User: The target is a DUF5666 domain-containing protein from Streptomyces: MSEYGNGFACTAGAEDFTATAHRHGKGGRRVTVKGTCACRTPGYRLQLDLASPPIVPVPEELHLELAEVAPTGTVAQVITPTDVEGEFEIGDEVERVVIRNRNITVLVKEG
The starting antibody Fv is: VH: EVQLVESGGGLVQPGGSLRLSCAASGFGFRNAIYSWVRQAPGKGLEWVSVIRSNGDSFYADSVKGRFTISRHNSKNTLYLQMNSLRAEDTAVYYCARETHYSIVWGQGTTVTVSS VL: DIVMTQSPSFLSASVGDRVTITCRASQGLENNELAWYQQKPGKAPKLLIYAVRRLQSGVPSRFSGSGSGTEFTLTISSLQPEDFATYYCQQYSDDLPYTFGQGTKLEIK

Predicted starting complex, target first:
């Protein structure tokens, strides 16, 4: 397992994330994905994006990407816990979230 | 549920510019993939541009350097800036929104490029 | 570019008929990134099927999709009056551009 050597500034593992599904009124099902990753420096922002293409052959999976936005300017070299959260509409069949660019799978829990 | 409404079409001379808008209703504007697709009179469908959830944007060769796709997340609005317009750009322009389980289209806005 | 070729380009059929439209891709679609649309004159395309065979919510079950690799099929099991339209396939793979078939016009006999 390589947390920092694969071009990423922030560590990310399945244990760092939770995925909780809920219904929004009579509307569709949504999942809230939350995580906390250790970044090499302060000033990083983390963002969860819908992967492209978002429609995959496995209907049980929602595919996302974890993006890092580097700080600008000079920052301390201090390992910094950094939060990320996203909310996504999902079909009824979705059971897990896949963070595609990190090879992470997170089971969806019903809220 | 999600609805897309295009606007900004019209008549413009060759070499002119026009900005199309696509207003999206509903949840999760940023957490989708947006495309512009056009249909010339009596012709089939042609993909024009896409902006991915992460903001990456891509263009058909026929429009590269002339068209710019963008979005304003807080306004739930997608844009297509069209410069250096040509007669062959005449079409109905549709915006489309894609998620992992749906693709939704707007009703289209008509662009006519004529002298 | 992945070229999508539909056949037939034109189809005449009667209410109640079973109709099959074929879409052929110039190279394999590895992740089943294939959709079918219905378009009526003056209207936007309407999604029928995505991911080769997944029926869009609200689309009647008489529509079905099949195929893999380079060859894909839309089937209407028992044609209804409201099904007379032009049909397009689309590949939406990550290898841009997205491309559409040229369309199949389905008319009443």
């Amino acid at each position: 397992m390589s947390e920092y050597g694969n071009g990423f500034a922030c560590t990310a593992g399945a244990e760092d994330f939770t995925a909780t599904a809920h219904r929004h009124g009579k509307g569709g099902r949504r999942v809230t994905v939350k995580g906390t990753c250790a970044c090499r420096t302060p000033g990083y922002r983390l963002q969860l994006d819908l992967a492209s293409p978002p429609i995959v052959p496995v209907p049980e999976e929602l595919h996302l990407e974890l993006a890092e936005v580097a700080p600008t300017g000079t920052v301390a070299q201090v390992i910094t816990p950094t939060d990320v959260e996203g909310e996504f509409e999902i079909g009824d069949e979705v059971e897990r979230v896949v963070i595609r660019n990190r090879n992470i799978t997170v089971l969806v829990k019903e809220g | 549920e999600v609805q897309l409404v295009e606007s900004g079409g019209g008549l413009v001379q060759p070499g002119g510019s026009l900005r199309l808008s696509c207003a999206a209703s509903g949840f999760g504007f940023r957490n989708a993939i947006y495309s512009w697709v056009r249909q010339a009179p009596g012709k089939g469908l042609e993909w024009v541009s896409v902006i991915r959830s992460n903001g990456d944007s891509f263009y058909a060769d026929s429009v590269k350097g002339r068209f710019t796709i963008s979005r304003h997340n807080s306004k739930n609005t997608l844009y297509l800036q069209m410069n250096s317009l040509r007669a062959e750009d005449t079409a109905v322009y549709y915006c489309a929104r894609e998620t992992h389980y749906s693709i939704v289209w707007g009703q289209g806005t008509t662009v006519t490029v004529s002298s | 570019d992945i070229v999508m070729t539909q056949s037939p380009s034109f189809l005449s059929a009667s209410v109640g008929d079973r109709v099959t439209i074929t879409c052929r891709a110039s190279q394999g679609l590895e992740n089943n990134e294939l959709a079918w649309y219905q378009q009526k004159p003056g209207k936007a395309p309407k999604l029928l099927i995505y991911a080769v065979r997944r029926l869009q919510s609200g689309v009647p079950s008489r529509f079905s999709g099949s195929g893999s690799g380079t060859e894909f099929t839309l089937t209407i099991s028992s044609l209804q009056p409201e099904d007379f339209a032009t049909y397009y396939c689309q590949q939406y793979s990550d290898d841009l551009p997205y491309t559409f078939g040229q369309g199949t016009k389905l008319e009443i006999k």
Where do they meet?

Reply: The Fv sits over a proline-rich target loop, S52 to P59, and a neighboring surface that includes D49, L50, F88, E89 and E93. Binder residues are marked VH or VL and numbered sequentially along each chain; unmarked residues are the target's. All structures and binding effects here come from computation, not measurement.

User: With that design as the reference, how would you describe the impact of VH N31->L/VH Y101->H/VL Y92->E on binding?

Reply: Strongly negative, most likely. VH L31 still touches F88, but its side chain cannot replace the asparagine's hydrogen bond to the E87 backbone. VH H101 loses the tyrosine's contact with G91, and VL E92 trades I55 for P53. The blame cannot be divided among them.

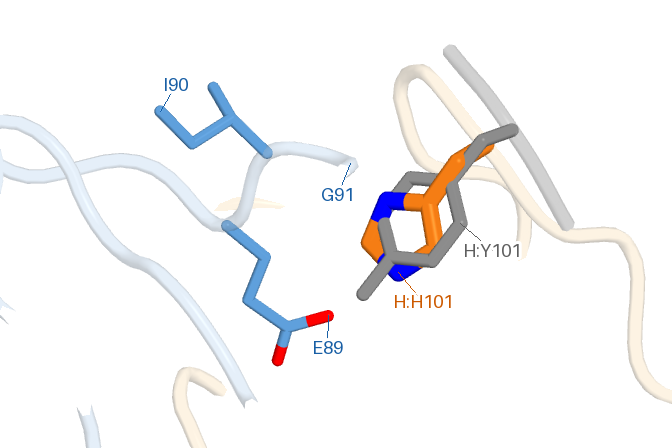
VH Y101->H beside E89, I90 and G91, with the old side chain gray, the new one orange and target residues blue. The close-ups each come from a single predicted structure, whose polar contacts are dashed; the text follows the consensus of the predictions, so the two can differ.

User: Is VH F27->S/VH T99->I/VL N31->F an upgrade?

Reply: No, a large predicted downgrade, with no reliable placement on the target. VH F27 lies against R30, E87, F88 and E89, a surface serine is probably too small to cover. The other positions only graze the target loop in the reference, though added bulk could crowd it.

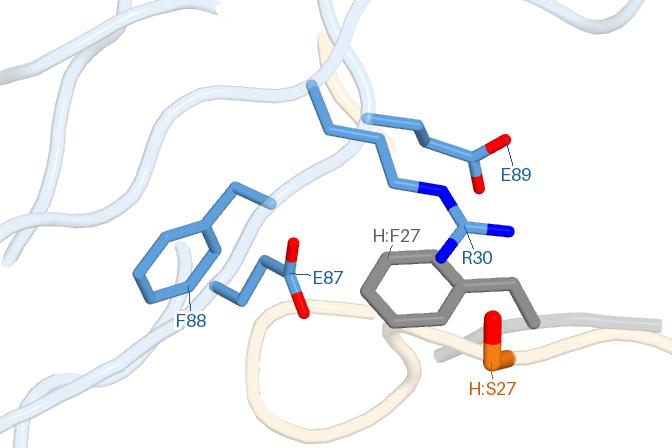
VH F27->S laid onto the reference pose, near R30, E87, F88 and E89.

User: Is it true that VH N31->T/VH E98->G/VH T99->P would leave binding unaffected?

Reply: No, predicted binding drops sharply, and the pose is uncertain. In the reference, VH N31 bonds to the E87 backbone and VH E98 rests against P54 and I55. Adjacent glycine and proline could reshape CDR-H3, but no mutation is tested alone.

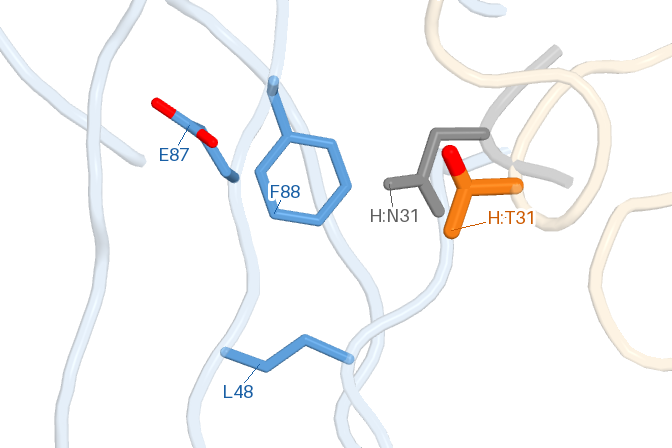
VH N31->T laid onto the reference pose, near L48, E87 and F88.

User: Is VH H100->W/VL Y50->L/VL R54->N a gain-of-affinity combination?

Reply: No, it greatly reduces predicted affinity. VH W100 gains backbone hydrogen bonds with P59 and E61 but loses the histidine's bond to G91. VL L50 keeps touching I55, while VL N54 gives up the arginine's P59 contact and salt bridge to E93. A wider reach at one position does not guarantee a better interface.

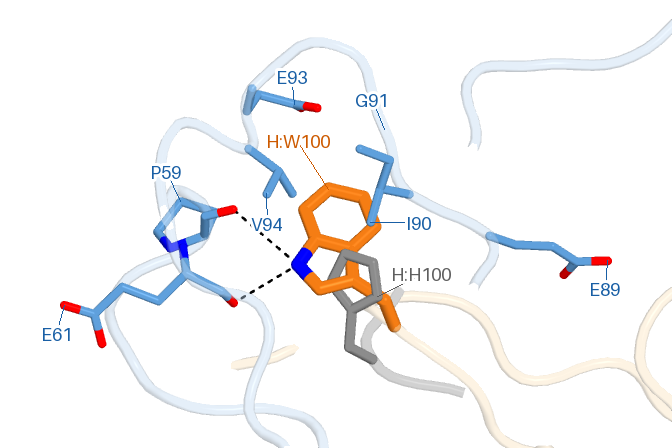
VH H100->W among P59, E61, I90, G91, E93 and V94.

User: How would you describe the impact of VH S53->T/VH T99->R/VL R54->K?

Reply: Very negative, most likely, and no dependable pose emerges. In the reference, VH S53 bonds to the L50 backbone and VH T99 skims L50, P54 and I55, so larger residues may not fit. Lysine preserves the charge of VL R54, though not necessarily its pairing with E93.

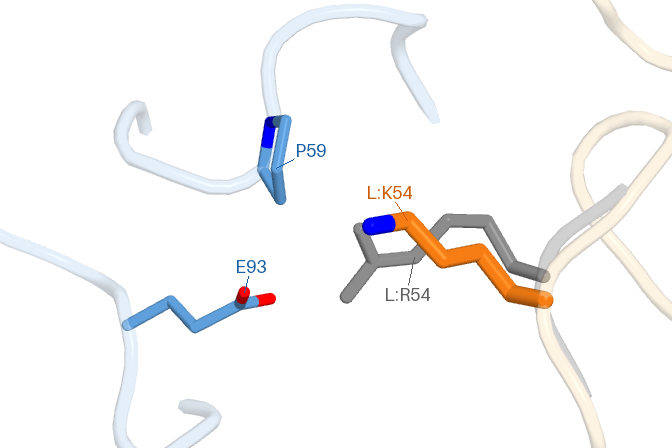
VL R54->K laid onto the reference pose, near P59 and E93.

User: Is VH I33->F an upgrade?

Reply: Yes, a predicted upgrade, and it becomes the reference. This CDR-H1 position touches S52 and P54 before and after, but a flat aromatic ring plausibly fits better against proline. VL Y92 gains contact with P53 and VL D94 a hydrogen bond to S52, while VH S53 loses touch with D49 and VH H100 with P54.

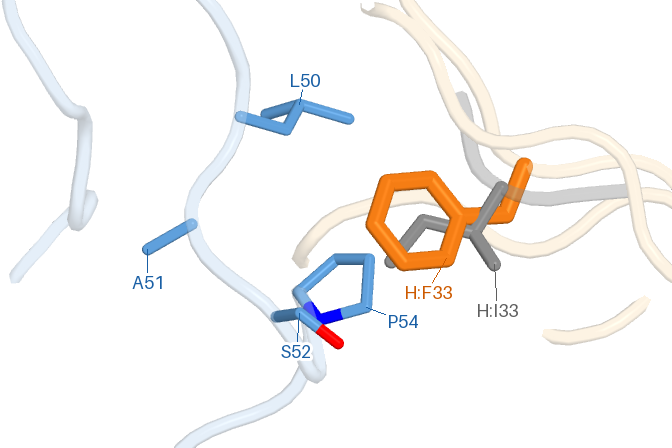
VH I33->F beside L50, A51, S52 and P54.

User: Would VH F33->I/VH I103->L/VL E33->F leave binding unaffected?

Reply: No, binding is expected to drop. This undoes the aromatic gain, VH L103 lets go of I55, and VL D94 loses its bond to S52. VL F33 extends from P53 to V56 and P57, apparently without making up the difference.

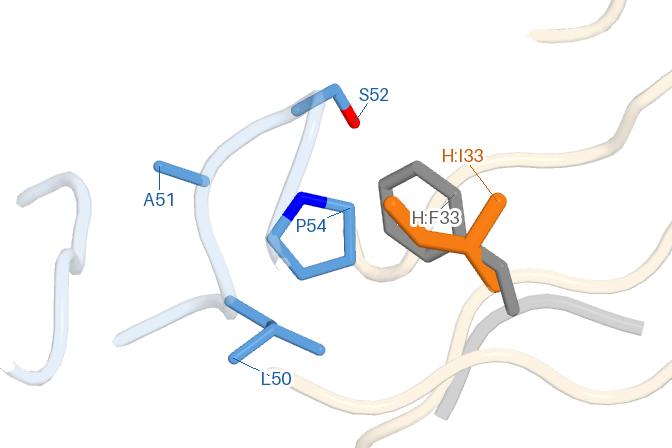
VH F33->I beside L50, A51, S52 and P54.

User: Is VL Y92->G a gain-of-affinity mutation?

Reply: No, it reduces predicted affinity. The CDR-L3 tyrosine rests against P53, which glycine hardly reaches. The ring probably supplies useful nonpolar cover for the target loop.

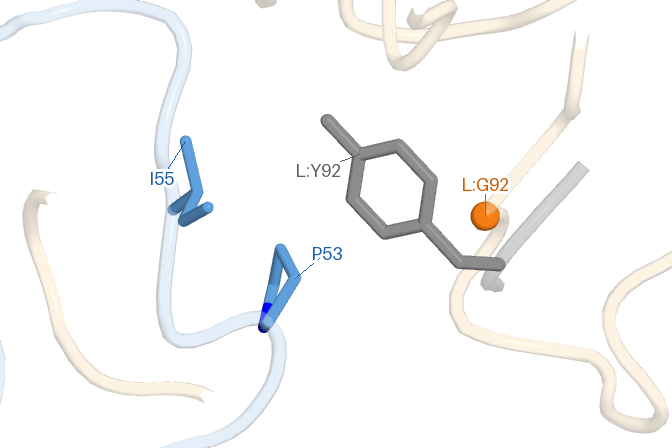
VL Y92->G near P53 and I55.

User: What is the impact of VH R52->Y/VH R97->S/VL Y92->R?

Reply: Strongly negative, most likely, with no trustworthy pose. The mutant replaces the arginine touching S52, the arginine that pairs with E89 in the starting design, and the ring against P53. Any of these could matter.

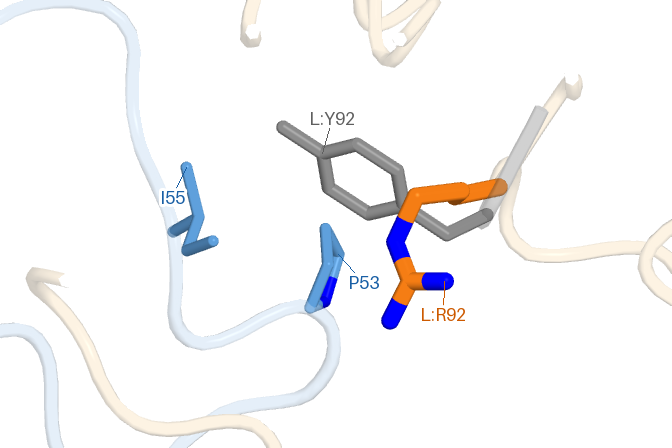
VL Y92->R near P53 and I55.

User: Is VL N32->Q an upgrade?

Reply: No, more of a predicted sidegrade, so the reference stays. The longer CDR-L1 side chain settles against P57, which asparagine only brushes, while VH R30 loses contact with Q47. The changes may offset each other, or both may matter little.

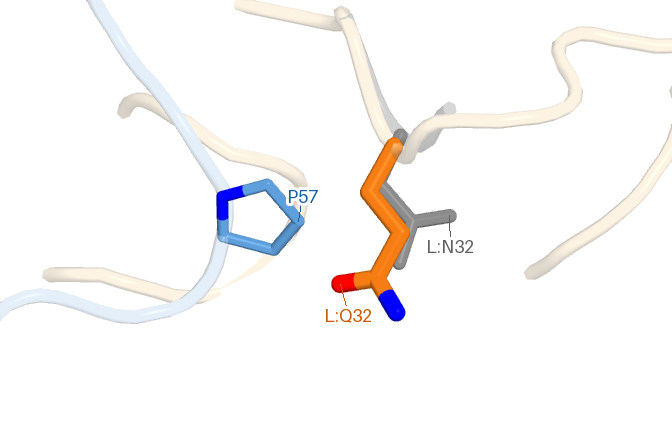
VL N32->Q beside P57.

User: Is it true that VH S53->H would leave binding unaffected?

Reply: No, predicted binding falls steeply, and the Fv cannot be placed with confidence. The CDR-H2 serine hydrogen bonds to the L50 backbone, and such a close approach probably leaves no room for a ring.

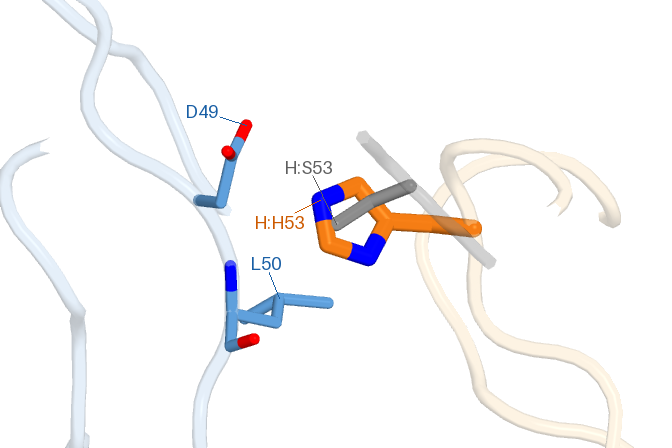
VH S53->H near D49 and L50.

User: Is VH R52->N a gain-of-affinity mutation?

Reply: No, modelled affinity declines. Arginine reaches S52, whereas the shorter asparagine holds no lasting contact with the target. Length, positive charge or both may count here.

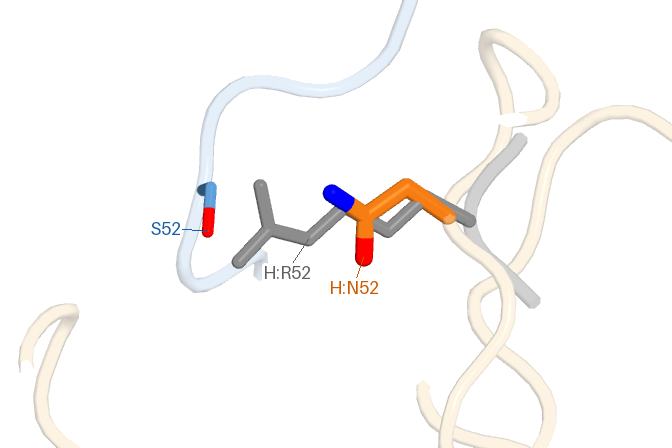
VH R52->N near S52.

User: How would you describe the impact of VH R52->D?

Reply: Severely negative, most likely. Aspartate also misses S52. VH N54 gains hydrogen bonds to Q47 and D49, but VH R30 loses Q47 and its D49 salt bridge, and VH S53 loses its bond to L50. Since similarly sized asparagine does less harm, negative charge seems unwelcome, perhaps because of the target's D49.

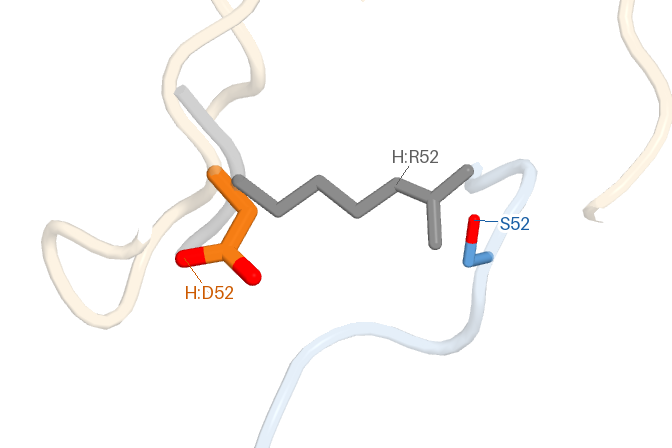
VH R52->D near S52.

User: Is VL R54->G an upgrade?

Reply: No, a predicted downgrade. Glycine gives up the CDR-L2 arginine's contact with P59. Farther off, VH R30 loses Q47 and its D49 salt bridge, while VH Y101 gains a hydrogen bond to E89. The arginine may help seat the whole Fv.

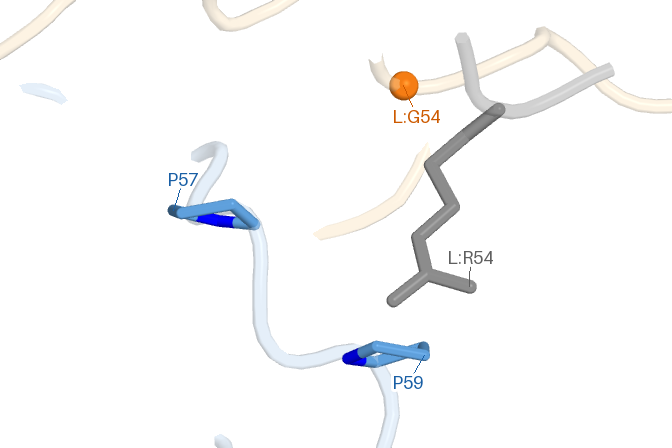
VL R54->G near P57 and P59.

User: Would VH N31->T/VH Y101->N/VL D94->E leave binding unaffected?

Reply: No, predicted binding rises, making this the new reference. VH T31 trades the E87 bond for hydrogen bonds with E89's backbone and side chain, and nestles against L50 and F88. VH N101 swaps a G91 contact for a hydrogen bond to E93. Elsewhere, VH N54 bonds to D49 and VH T99 pairs backbones with I55.

There are apparent costs: VL E94 touches S52 without the old hydrogen bond and sits near like-charged E65, and VH R30 loses its D49 salt bridge. No mutation can take sole credit, and VH N31->T also appears in an earlier, much poorer mutant, so context seems to matter.

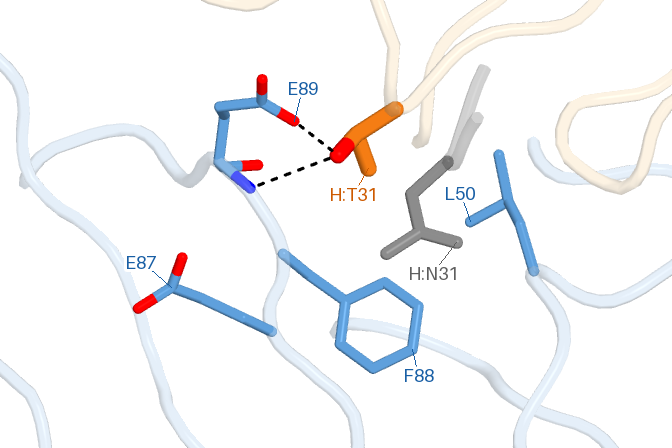
VH N31->T beside L50, E87, F88 and E89.

User: Is VH F27->S/VH G28->H/VH T31->I a gain-of-affinity combination?

Reply: No, expected affinity falls a long way, and the pose shifts. VH S27 abandons the ring's contacts with G28, R29, R30 and E89, and VH H28 finds no stable partner where glycine grazed E89. VH I31, lacking threonine's hydroxyl, keeps only F88. VH F33 and VH S53 also come away from L50.

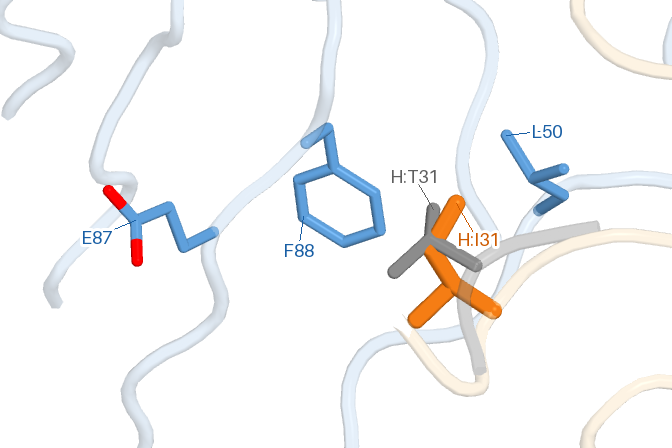
VH T31->I near L50, E87 and F88, with the old binder laid onto the new pose.

User: What is the impact of VL E33->L?

Reply: Negative, most likely. Leucine keeps the glutamate's P53 contact and adds P57, but across the interface VH T31 loses L50 and a backbone hydrogen bond to E89, and VH F27 moves from G28 toward E87 and F88. The local contacts do not explain the decline; those distant changes might.

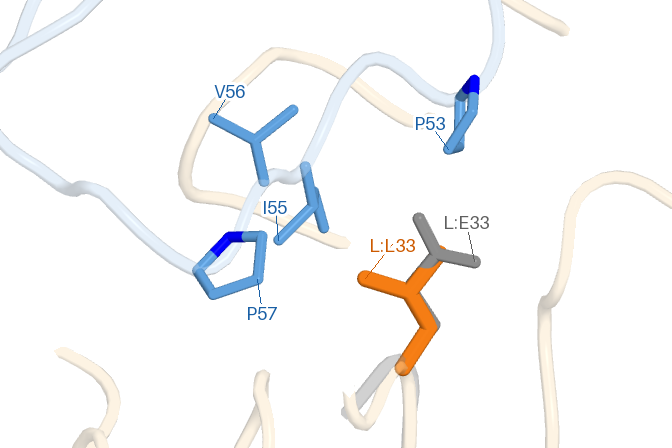
VL E33->L near P53, I55, V56 and P57, with the old binder laid onto the new pose.

User: Is VH G28->S/VH R52->E/VL R54->H an upgrade?

Reply: No, a major predicted downgrade. VH S28 presses closer to E89, VH E52 hydrogen bonds to S52 as the arginine does, and VL H54 touches P59 in place of P57. VH R30 regains its D49 salt bridge, but VH T31 again loses L50 and a backbone bond to E89. The result fits an aversion to acid at VH 52, without isolating it.

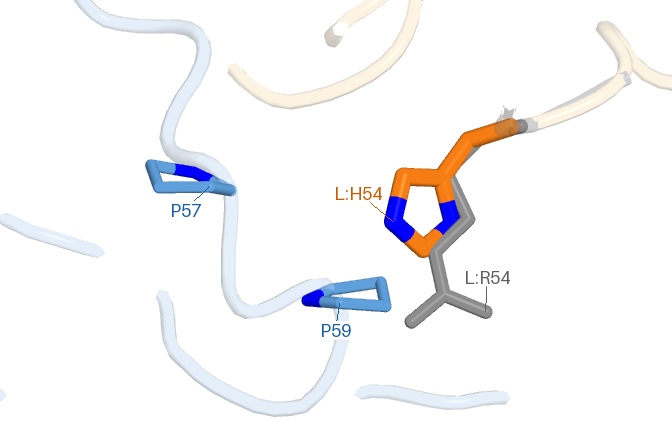
VL R54->H near P57 and P59, with the old binder laid onto the new pose.

User: Which design is best overall?

Reply: The one carrying VH N31->T/VH I33->F/VH Y101->N/VL D94->E. It is predicted to bind far better than the start, with a confidently modelled interface.
Its sequence is: VH: EVQLVESGGGLVQPGGSLRLSCAASGFGFRTAFYSWVRQAPGKGLEWVSVIRSNGDSFYADSVKGRFTISRHNSKNTLYLQMNSLRAEDTAVYYCARETHNSIVWGQGTTVTVSS VL: DIVMTQSPSFLSASVGDRVTITCRASQGLENNELAWYQQKPGKAPKLLIYAVRRLQSGVPSRFSGSGSGTEFTLTISSLQPEDFATYYCQQYSEDLPYTFGQGTKLEIK

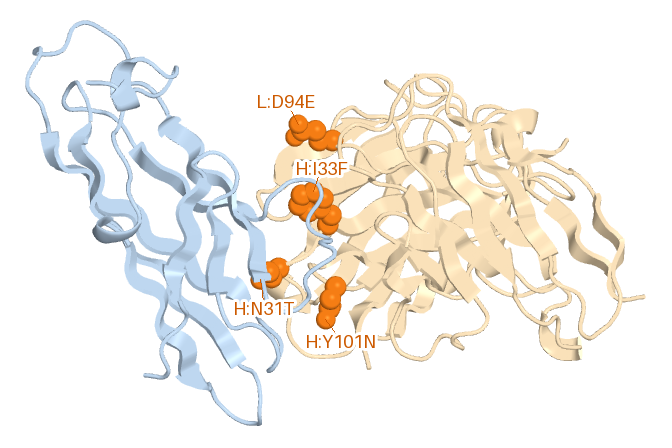
The final complex, with the target pale blue, the binder pale orange and side chains that differ from the start as orange spheres.

User: What does this target want from a binder?

Reply: The predictions favor aromatic and nonpolar cover for its proline-rich loop. VH F33 against P54 and VL Y92 against P53 have the clearest support, with VL Y50 and VH I103 lying against I55. VH F27 covers the patch around R30 and E89, though it is only ever changed in combination.

Around that core, they favor compact hydrogen-bonding side chains: VH S53 beside L50, VH N54 at D49, VH T31 at E89, and VH H100 and VH N101 at E93. The evidence for VH T31 and VH N101 is joint, and shared with VL E94. Arginine is preferred at VH 52, facing S52, and at VL 54, by P57 and P59.

The predictions argue against acid at VH 52, bulk at VH 53, glycine at VL 54 or VL 92, and leucine at VL 33. Extra contact with P57 brings no predicted gain in these mutants, so judge each new contact by what happens to the rest of the interface.